# Variants of a minibinder against a DksA/TraR zinc finger protein

The starting design is a 69-residue minibinder with two helices, and modelling cannot place it reliably on its target, a bacterial zinc finger DksA/TraR C4-type domain-containing protein. All structures and changes in binding described here are computed, not measured.

Target sequence: MATKTKEINGLTEQQWQELQKLLEGKRRELVKSIETMRARDMEFDPDDNLEELDQAAINQLQAVQLRVLDKEVKLLREVDRTLAKFDTEEFGLCEGTEEPIGYPRLKVRPWARYSIEYAEEKERLEKQTSSRLPGR

Starting binder sequence: SEEENRQLARDLKEAQRLDKKAQKAAKKIIASGDDSKKARKKLAKILFIIPRAKSLIADVKATLKVNNQ

Here is the predicted structure of the unmutated complex.
Amino acid sequence: MATKTKEINGLTEQQWQELQKLLEGKRRELVKSIETMRARDMEFDPDDNLEELDQAAINQLQAVQLRVLDKEVKLLREVDRTLAKFDTEEFGLCEGTEEPIGYPRLKVRPWARYSIEYAEEKERLEKQTSSRLPGR
Amino acid sequence: SEEENRQLARDLKEAQRLDKKAQKAAKKIIASGDDSKKARKKLAKILFIIPRAKSLIADVKATLKVNNQ
């Protein structure tokens, strides 16, 4: 190799491309999961009162589904925000310190907003300053 | 967050309980030998619920894994 590979935000070009593909794959996975969950029909006839399968249990399944769907929609938004950072060369920077997050963390959690060190310090500070943390 | 993880753990437990209840109900209808139109409708609804509960269990487990990374 005649020249050394330049790094962007602590990532080689190969790592940059690998992580972008990982995020695109995760995005497709989330879109499919969300579409599948939204397509499921849970209409129940009141006359279908079964001994082991009552209306309260069915309503709880619906509630669980809505919570999981909400989590996946929020994660999809985070993945899309992260993917947009590739266009502006901001991908890979900790939002709290503007220092590189690092490839080991990004390989496991490519939508990470913070370095693991900064995320842990935020958690410590939140525990020290709040007995109740409304609506964070 | 830990509160979200606790809620997801409760969600997992409830989805597993519903899956068990639905399988038991389906087995009961099959074992009864009742093939009436009403029994067939009941069984079809239960058999629609089971794969949905199983898929939701998998989704909750995957979300917990992501949260713990």
């Amino acid at each position: 190799m005649a020249t050394k590979t330049k790094e962007i935000n602590g990532l080689t070009e190969q790592q940059w491309q690998e992580l972008q593909k990982l995020l695109e794959g995760k995005r497709r996975e989330l879109v499919k999961s969300i579409e599948t969950m939204r397509a499921r029909d849970m209409e129940f006839d009141p006359d279908d009162n079964l001994e082991e399968l009552d209306q309260a249990a069915i309503n709880q399944l619906q509630a669980v589904q809505l919570r999981v769907l909400d989590k996946e929609v929020k994660l999809l938004r985070e993945v899309d925000r992260t993917l947009a950072k590739f266009d502006t060369e901001e991908f890979g920077l900790c939002e709290g310190t503007e220092e590189p997050i690092g490839y080991p963390r990004l390989k496991v959690r490519p939508w990470a907003r913070y370095s693991i060190e900064y995320a842990e310090e935020k958690e410590r500070l939140e525990k020290q300053t709040s007995s109740r943390l409304p609506g964070r | 967050s830990e509160e979200e993880n606790r809620q997801l753990a409760r969600d997992l437990k409830e989805a597993q309980r519903l899956d068990k209840k639905a399988q038991k109900a389906a087995k009961k209808i099959i074992a009864s030998g009742d093939d009436s139109k009403k029994a067939r409708k009941k069984l079809a609804k239960i058999l629609f619920i089971i794969p949905r509960a199983k898929s939701l269990i998998a989704d909750v487990k995957a979300t917990l894994k992501v949260n713990n990374q």

Each trial alters the working design, the best variant up to that point, and is compared with it.

## Trial 1: D59→K

Lysine replaces D59 on the binder's second helix, where the uncertain pose leaves the original contacts unknown. The change is predicted to be very helpful and enters the working design. K59 forms a salt bridge with target E72, hydrogen-bonds to target S33 and rests against target V68. A long, positive side chain probably suits a site where aspartate would face a like charge.

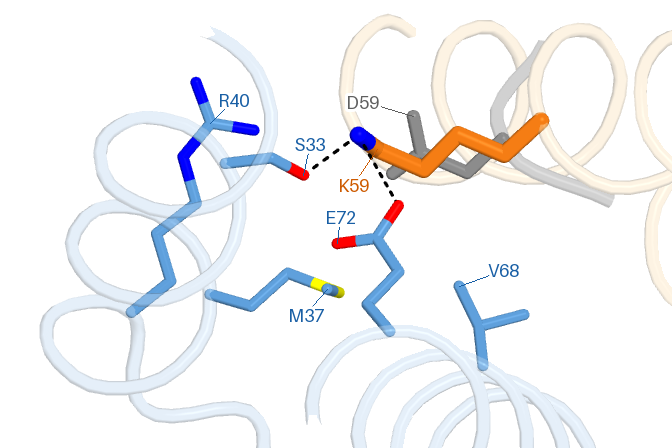
D59→K, with the old side chain in gray, the new one in orange, and target residues including S33, V68 and E72 in blue. Here and below, any dashes link polar atoms that lie close in one sampled model; the description keeps to bonds found in a majority of the models.

## Trial 2: L18→I

Binder L18, on the first helix, lies against target A57 and L61. Swapping it for isoleucine is predicted to be helpful, and the change is kept. I18 retains both neighbours and adds target Q60, suggesting that branching nearer the backbone fits this surface better.

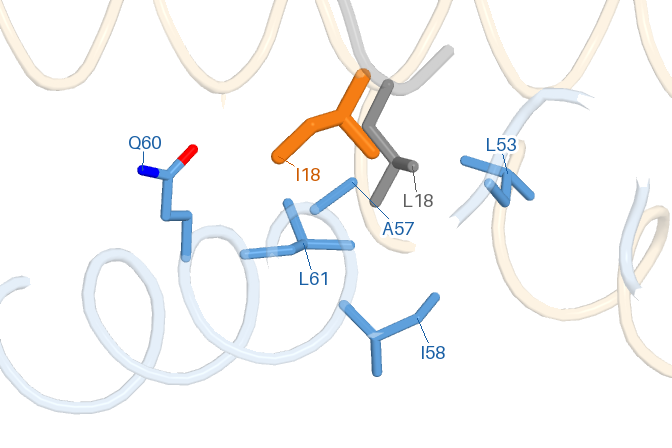
L18→I beside target A57, Q60 and L61.

## Trial 3: D11→N

Asparagine replaces binder D11, a first-helix residue that touches target V64 and forms a salt bridge with target R67. This is predicted to be very harmful and is dropped. N11 still meets both residues, but a hydrogen bond replaces the salt bridge, and some second-helix contacts rearrange. Since the side chains are similar in size, the lost charge is the likely cause.

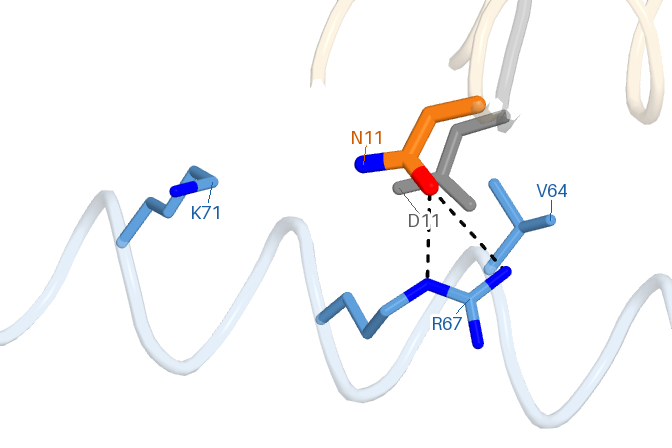
D11→N near target V64, R67 and K71.

## Trial 4: I49→W and L56→Y

Two second-helix residues become aromatic: I49, which contacts target M42, L53 and I58, and L56, which nestles among target L61, V64, Q65 and V68. The pair is predicted to be very harmful and is rejected. The binder no longer takes a reliable position. The rings may be too bulky for these largely hydrophobic sites, though either change could be responsible.

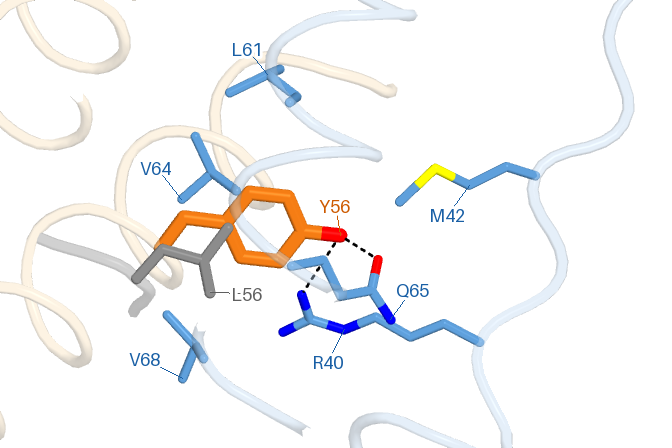
L56→Y with target L61, V64, Q65 and V68.

## Trial 5: I46→L

On the second helix, I46 leans on target L50 and L53. Leucine here is predicted to be harmless but no better, so isoleucine stays. L46 only grazes target L53, and binder I18 and K42 lose contacts too. The interface appears to tolerate some loosening here.

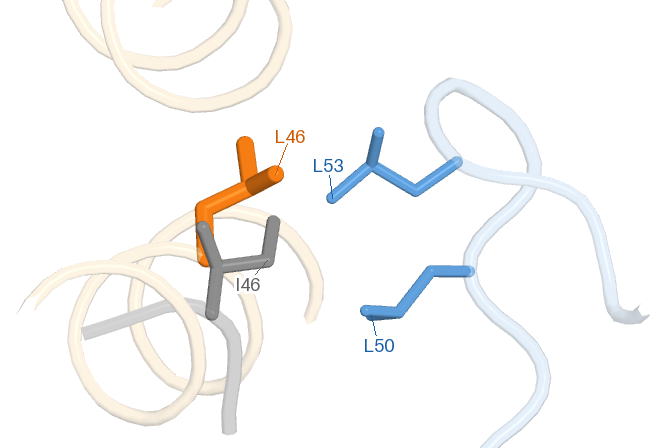
I46→L next to target L50 and L53.

## Trial 6: F48→R and L56→W

Arginine replaces binder F48, which touches target M42, and tryptophan replaces binder L56 amid target L61, V64, Q65 and V68. Together they are predicted to be very harmful, and neither is kept. In a shifted pose, R48 just brushes target L50, while W56 trades target L61 for M37. Binder E2 also approaches the like-charged target E123. Crowding at position 56 would fit trial 4 as well, but it is not isolated.

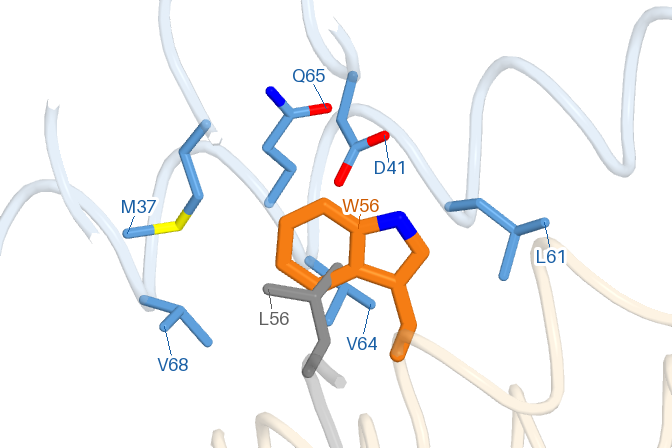
L56→W among target M37, L61, V64, Q65 and V68.

## Trial 7: K59→L

Leucine takes the place of binder K59, which engages target S33, V68 and E72. The change is predicted to be harmful, so lysine remains. L59 keeps the contact with target V68 but can form neither the hydrogen bond nor the salt bridge. Together with trial 1, this suggests that the charged tip supplies part of lysine's advantage.

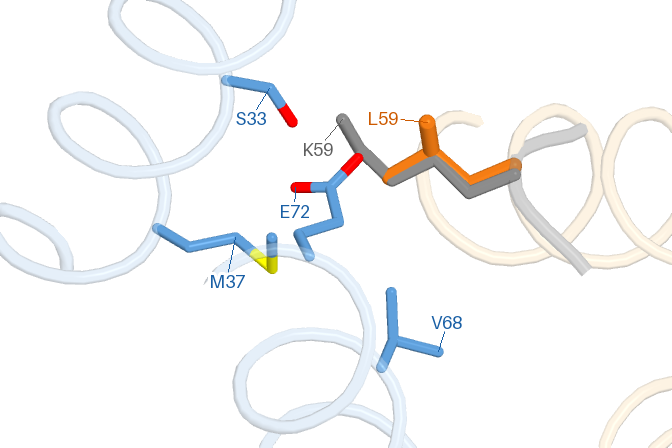
K59→L facing target S33, V68 and E72.

## Trial 8: K45→N and N67→L

Binder K45 forms a salt bridge with target D48, while N67, at the end of the second helix, skims target R109. Changing them to asparagine and leucine is predicted to be harmless, with no gain, and the working design stands. The pose moves, N45 meets target L50 and hydrogen-bonds to target D54, and L67 stays marginal. New contacts here and elsewhere may offset those lost.

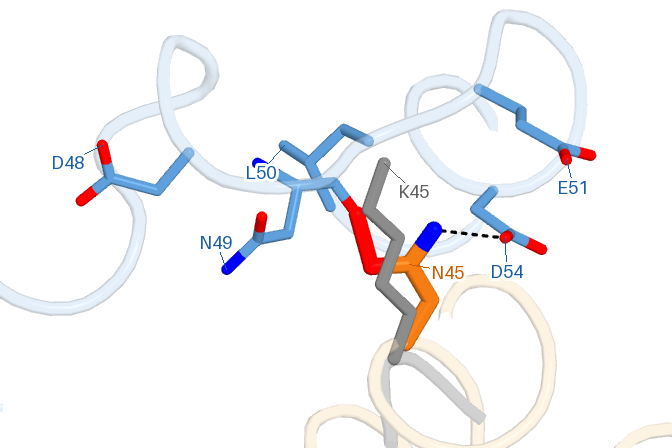
K45→N near target D48, L50 and D54, with the old binder laid onto the new pose.

## Trial 9: I18→L and A25→I

On the first helix, I18, which touches target A57, Q60 and L61, reverts to leucine, and A25, against target E51, becomes isoleucine. The combination is predicted to be harmful and is discarded. The binder shifts, setting L18 against target L53 and L61, and I25 against target E52 and L53. Undoing trial 2 could account for the loss, so the effect of I25 is unclear.

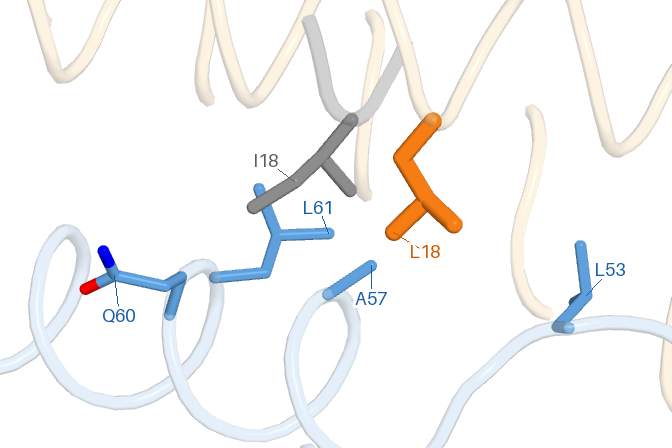
I18→L with target L53, A57, Q60 and L61.

## Trial 10: E2→V

Valine replaces E2, which lies near the binder's amino terminus and has no consistent target partner. The change is predicted to be harmless, though without benefit, and is not adopted. V2 makes only glancing contact with target E123 and K127, probably too little to matter.

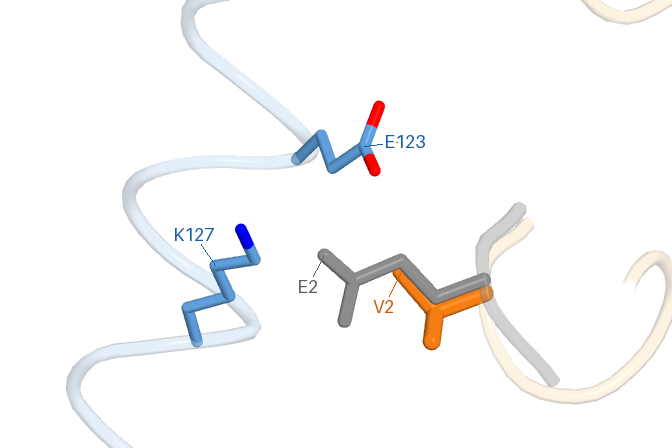
E2→V near target E123 and K127.

## Trial 11: K41→F

Binder K41, on the second helix, lightly touches target D45. Phenylalanine is predicted to be harmless but no improvement, so lysine is retained. F41 scarcely reaches target D48, and binder K42 loses its hydrogen bond to the backbone of target N49. Position 41 seems too peripheral for a ring to add much.

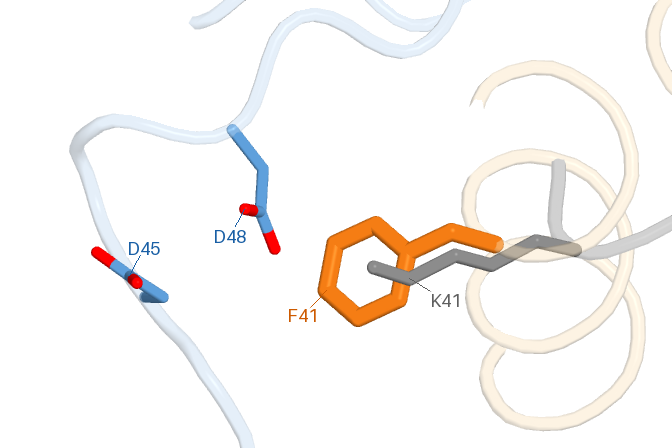
K41→F beside target D45 and D48.

## Trial 12: E4→N and D11→T

Two first-helix acids become neutral: E4, salt-bridged to target K71, and D11, which touches target V64 and pairs with target R67. Predicted to be harmful, these changes are left behind. Both salt bridges become hydrogen bonds. Lost charge at position 11 would agree with trial 3, and a new salt bridge from binder E14 to target R67 may explain the smaller penalty here.

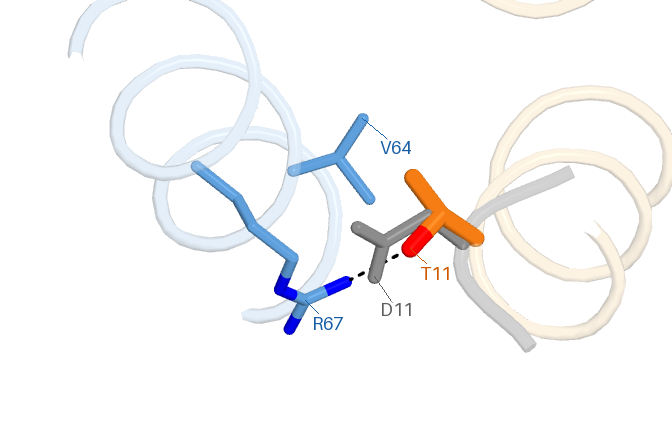
D11→T against target V64 and R67.

## Trial 13: P51→E and R52→V

Midway along the second helix, P51 has no lasting target contact, and R52 only brushes target R40 and Q65. Replacing them with glutamate and valine is predicted to be helpful, and both join the working design. Binder V52 settles against target R40, M42 and L61, while binder E51 has no regular partner. Binder F48 and S55 now engage target R40, and binder I49 reaches target F44.

Valine may improve packing and remove a positive charge near target R40, and losing proline may steady the helix. The trial cannot separate these effects.

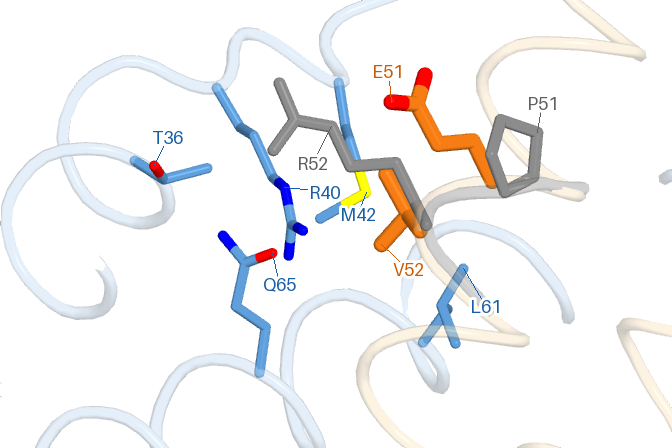
R52→V and P51→E with target R40, M42, L61 and Q65.

## Trial 14: E4→P and R17→V

Proline replaces binder E4, the partner of target K71, and valine replaces binder R17, which hydrogen-bonds to target Q60. The pair is predicted to be harmless, leaving binding about level, and is not carried forward. Neither new residue keeps a regular target contact, so these two polar interactions appear dispensable.

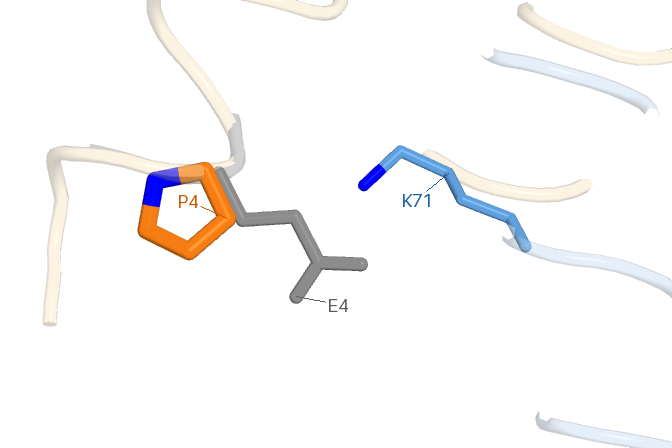
E4→P near target K71.

## Trial 15: K45→L

Binder K45 now lies along target F44 and L50 and pairs with target D48. A leucine is predicted to be harmless without helping, and the working design is unchanged. L45 touches all three residues, while binder K41 takes over the salt bridge, which may compensate for the removed charge.

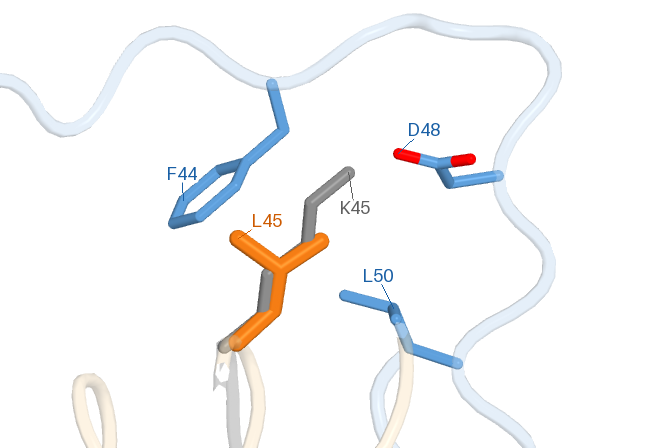
K45→L among target F44, D48 and L50.

## Trial 16: E4→L and K24→R

On the first helix, E4, paired with target K71, becomes leucine, and K24, resting on target E52, becomes arginine. These changes are predicted to be harmless overall but bring no advantage and are not kept. L4 hardly meets target K71, while R24 adds a salt bridge with target E52. Binder K45 and I49 lose touch with target F44. The gains and losses may cancel, or each may be small.

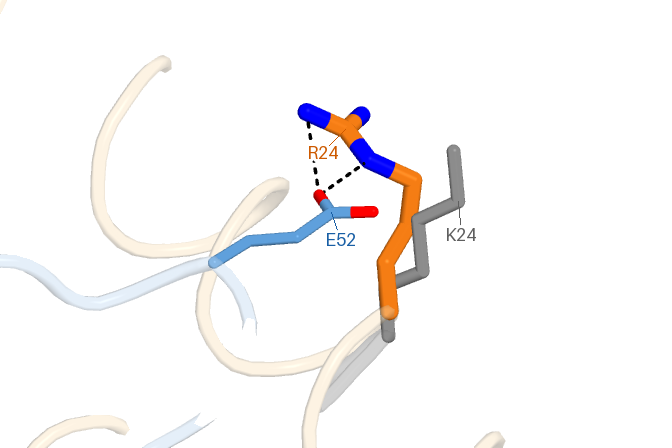
K24→R beside target E52.

## The final design

The best design comes from trial 13 and carries L18→I, P51→E, R52→V and D59→K. It is predicted to bind far better than the start, with a confidently modelled interface.

Final sequence: SEEENRQLARDLKEAQRIDKKAQKAAKKIIASGDDSKKARKKLAKILFIIEVAKSLIAKVKATLKVNNQ

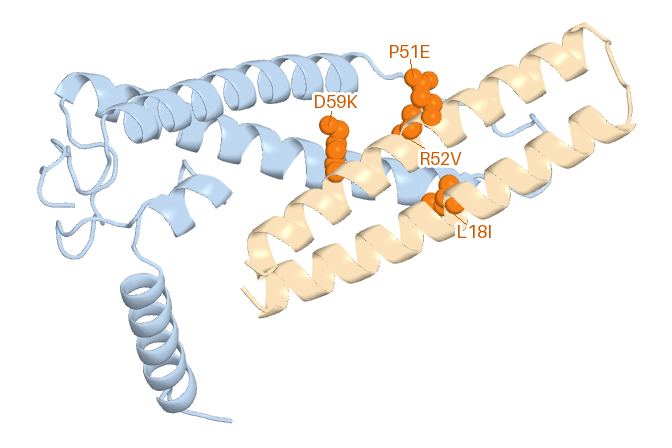
The final complex, with the target in pale blue, the binder in pale orange and side chains that differ from the start as orange spheres.

## What this target wants from a binder

The predictions favor hydrophobic packing flanked by matched charges. Binder I18, I49, V52 and L56 gather around target L61 and extend to target M42, L53, V64 and V68. Aliphatic side chains suit this patch, with isoleucine preferred to leucine at 18, and valine at 52 favored in combination with glutamate at 51. The best-supported charges are aspartate at binder position 11, facing target R67, and lysine at 59, facing target E72.

The predictions argue against neutralizing either charge or placing an acid at 59. Large aromatics around binder positions 49 and 56 also look risky, although they appear only in paired changes. Binder positions 2, 4, 17, 24, 41, 45, 46 and 67 each tolerate some substitution, without a predicted gain.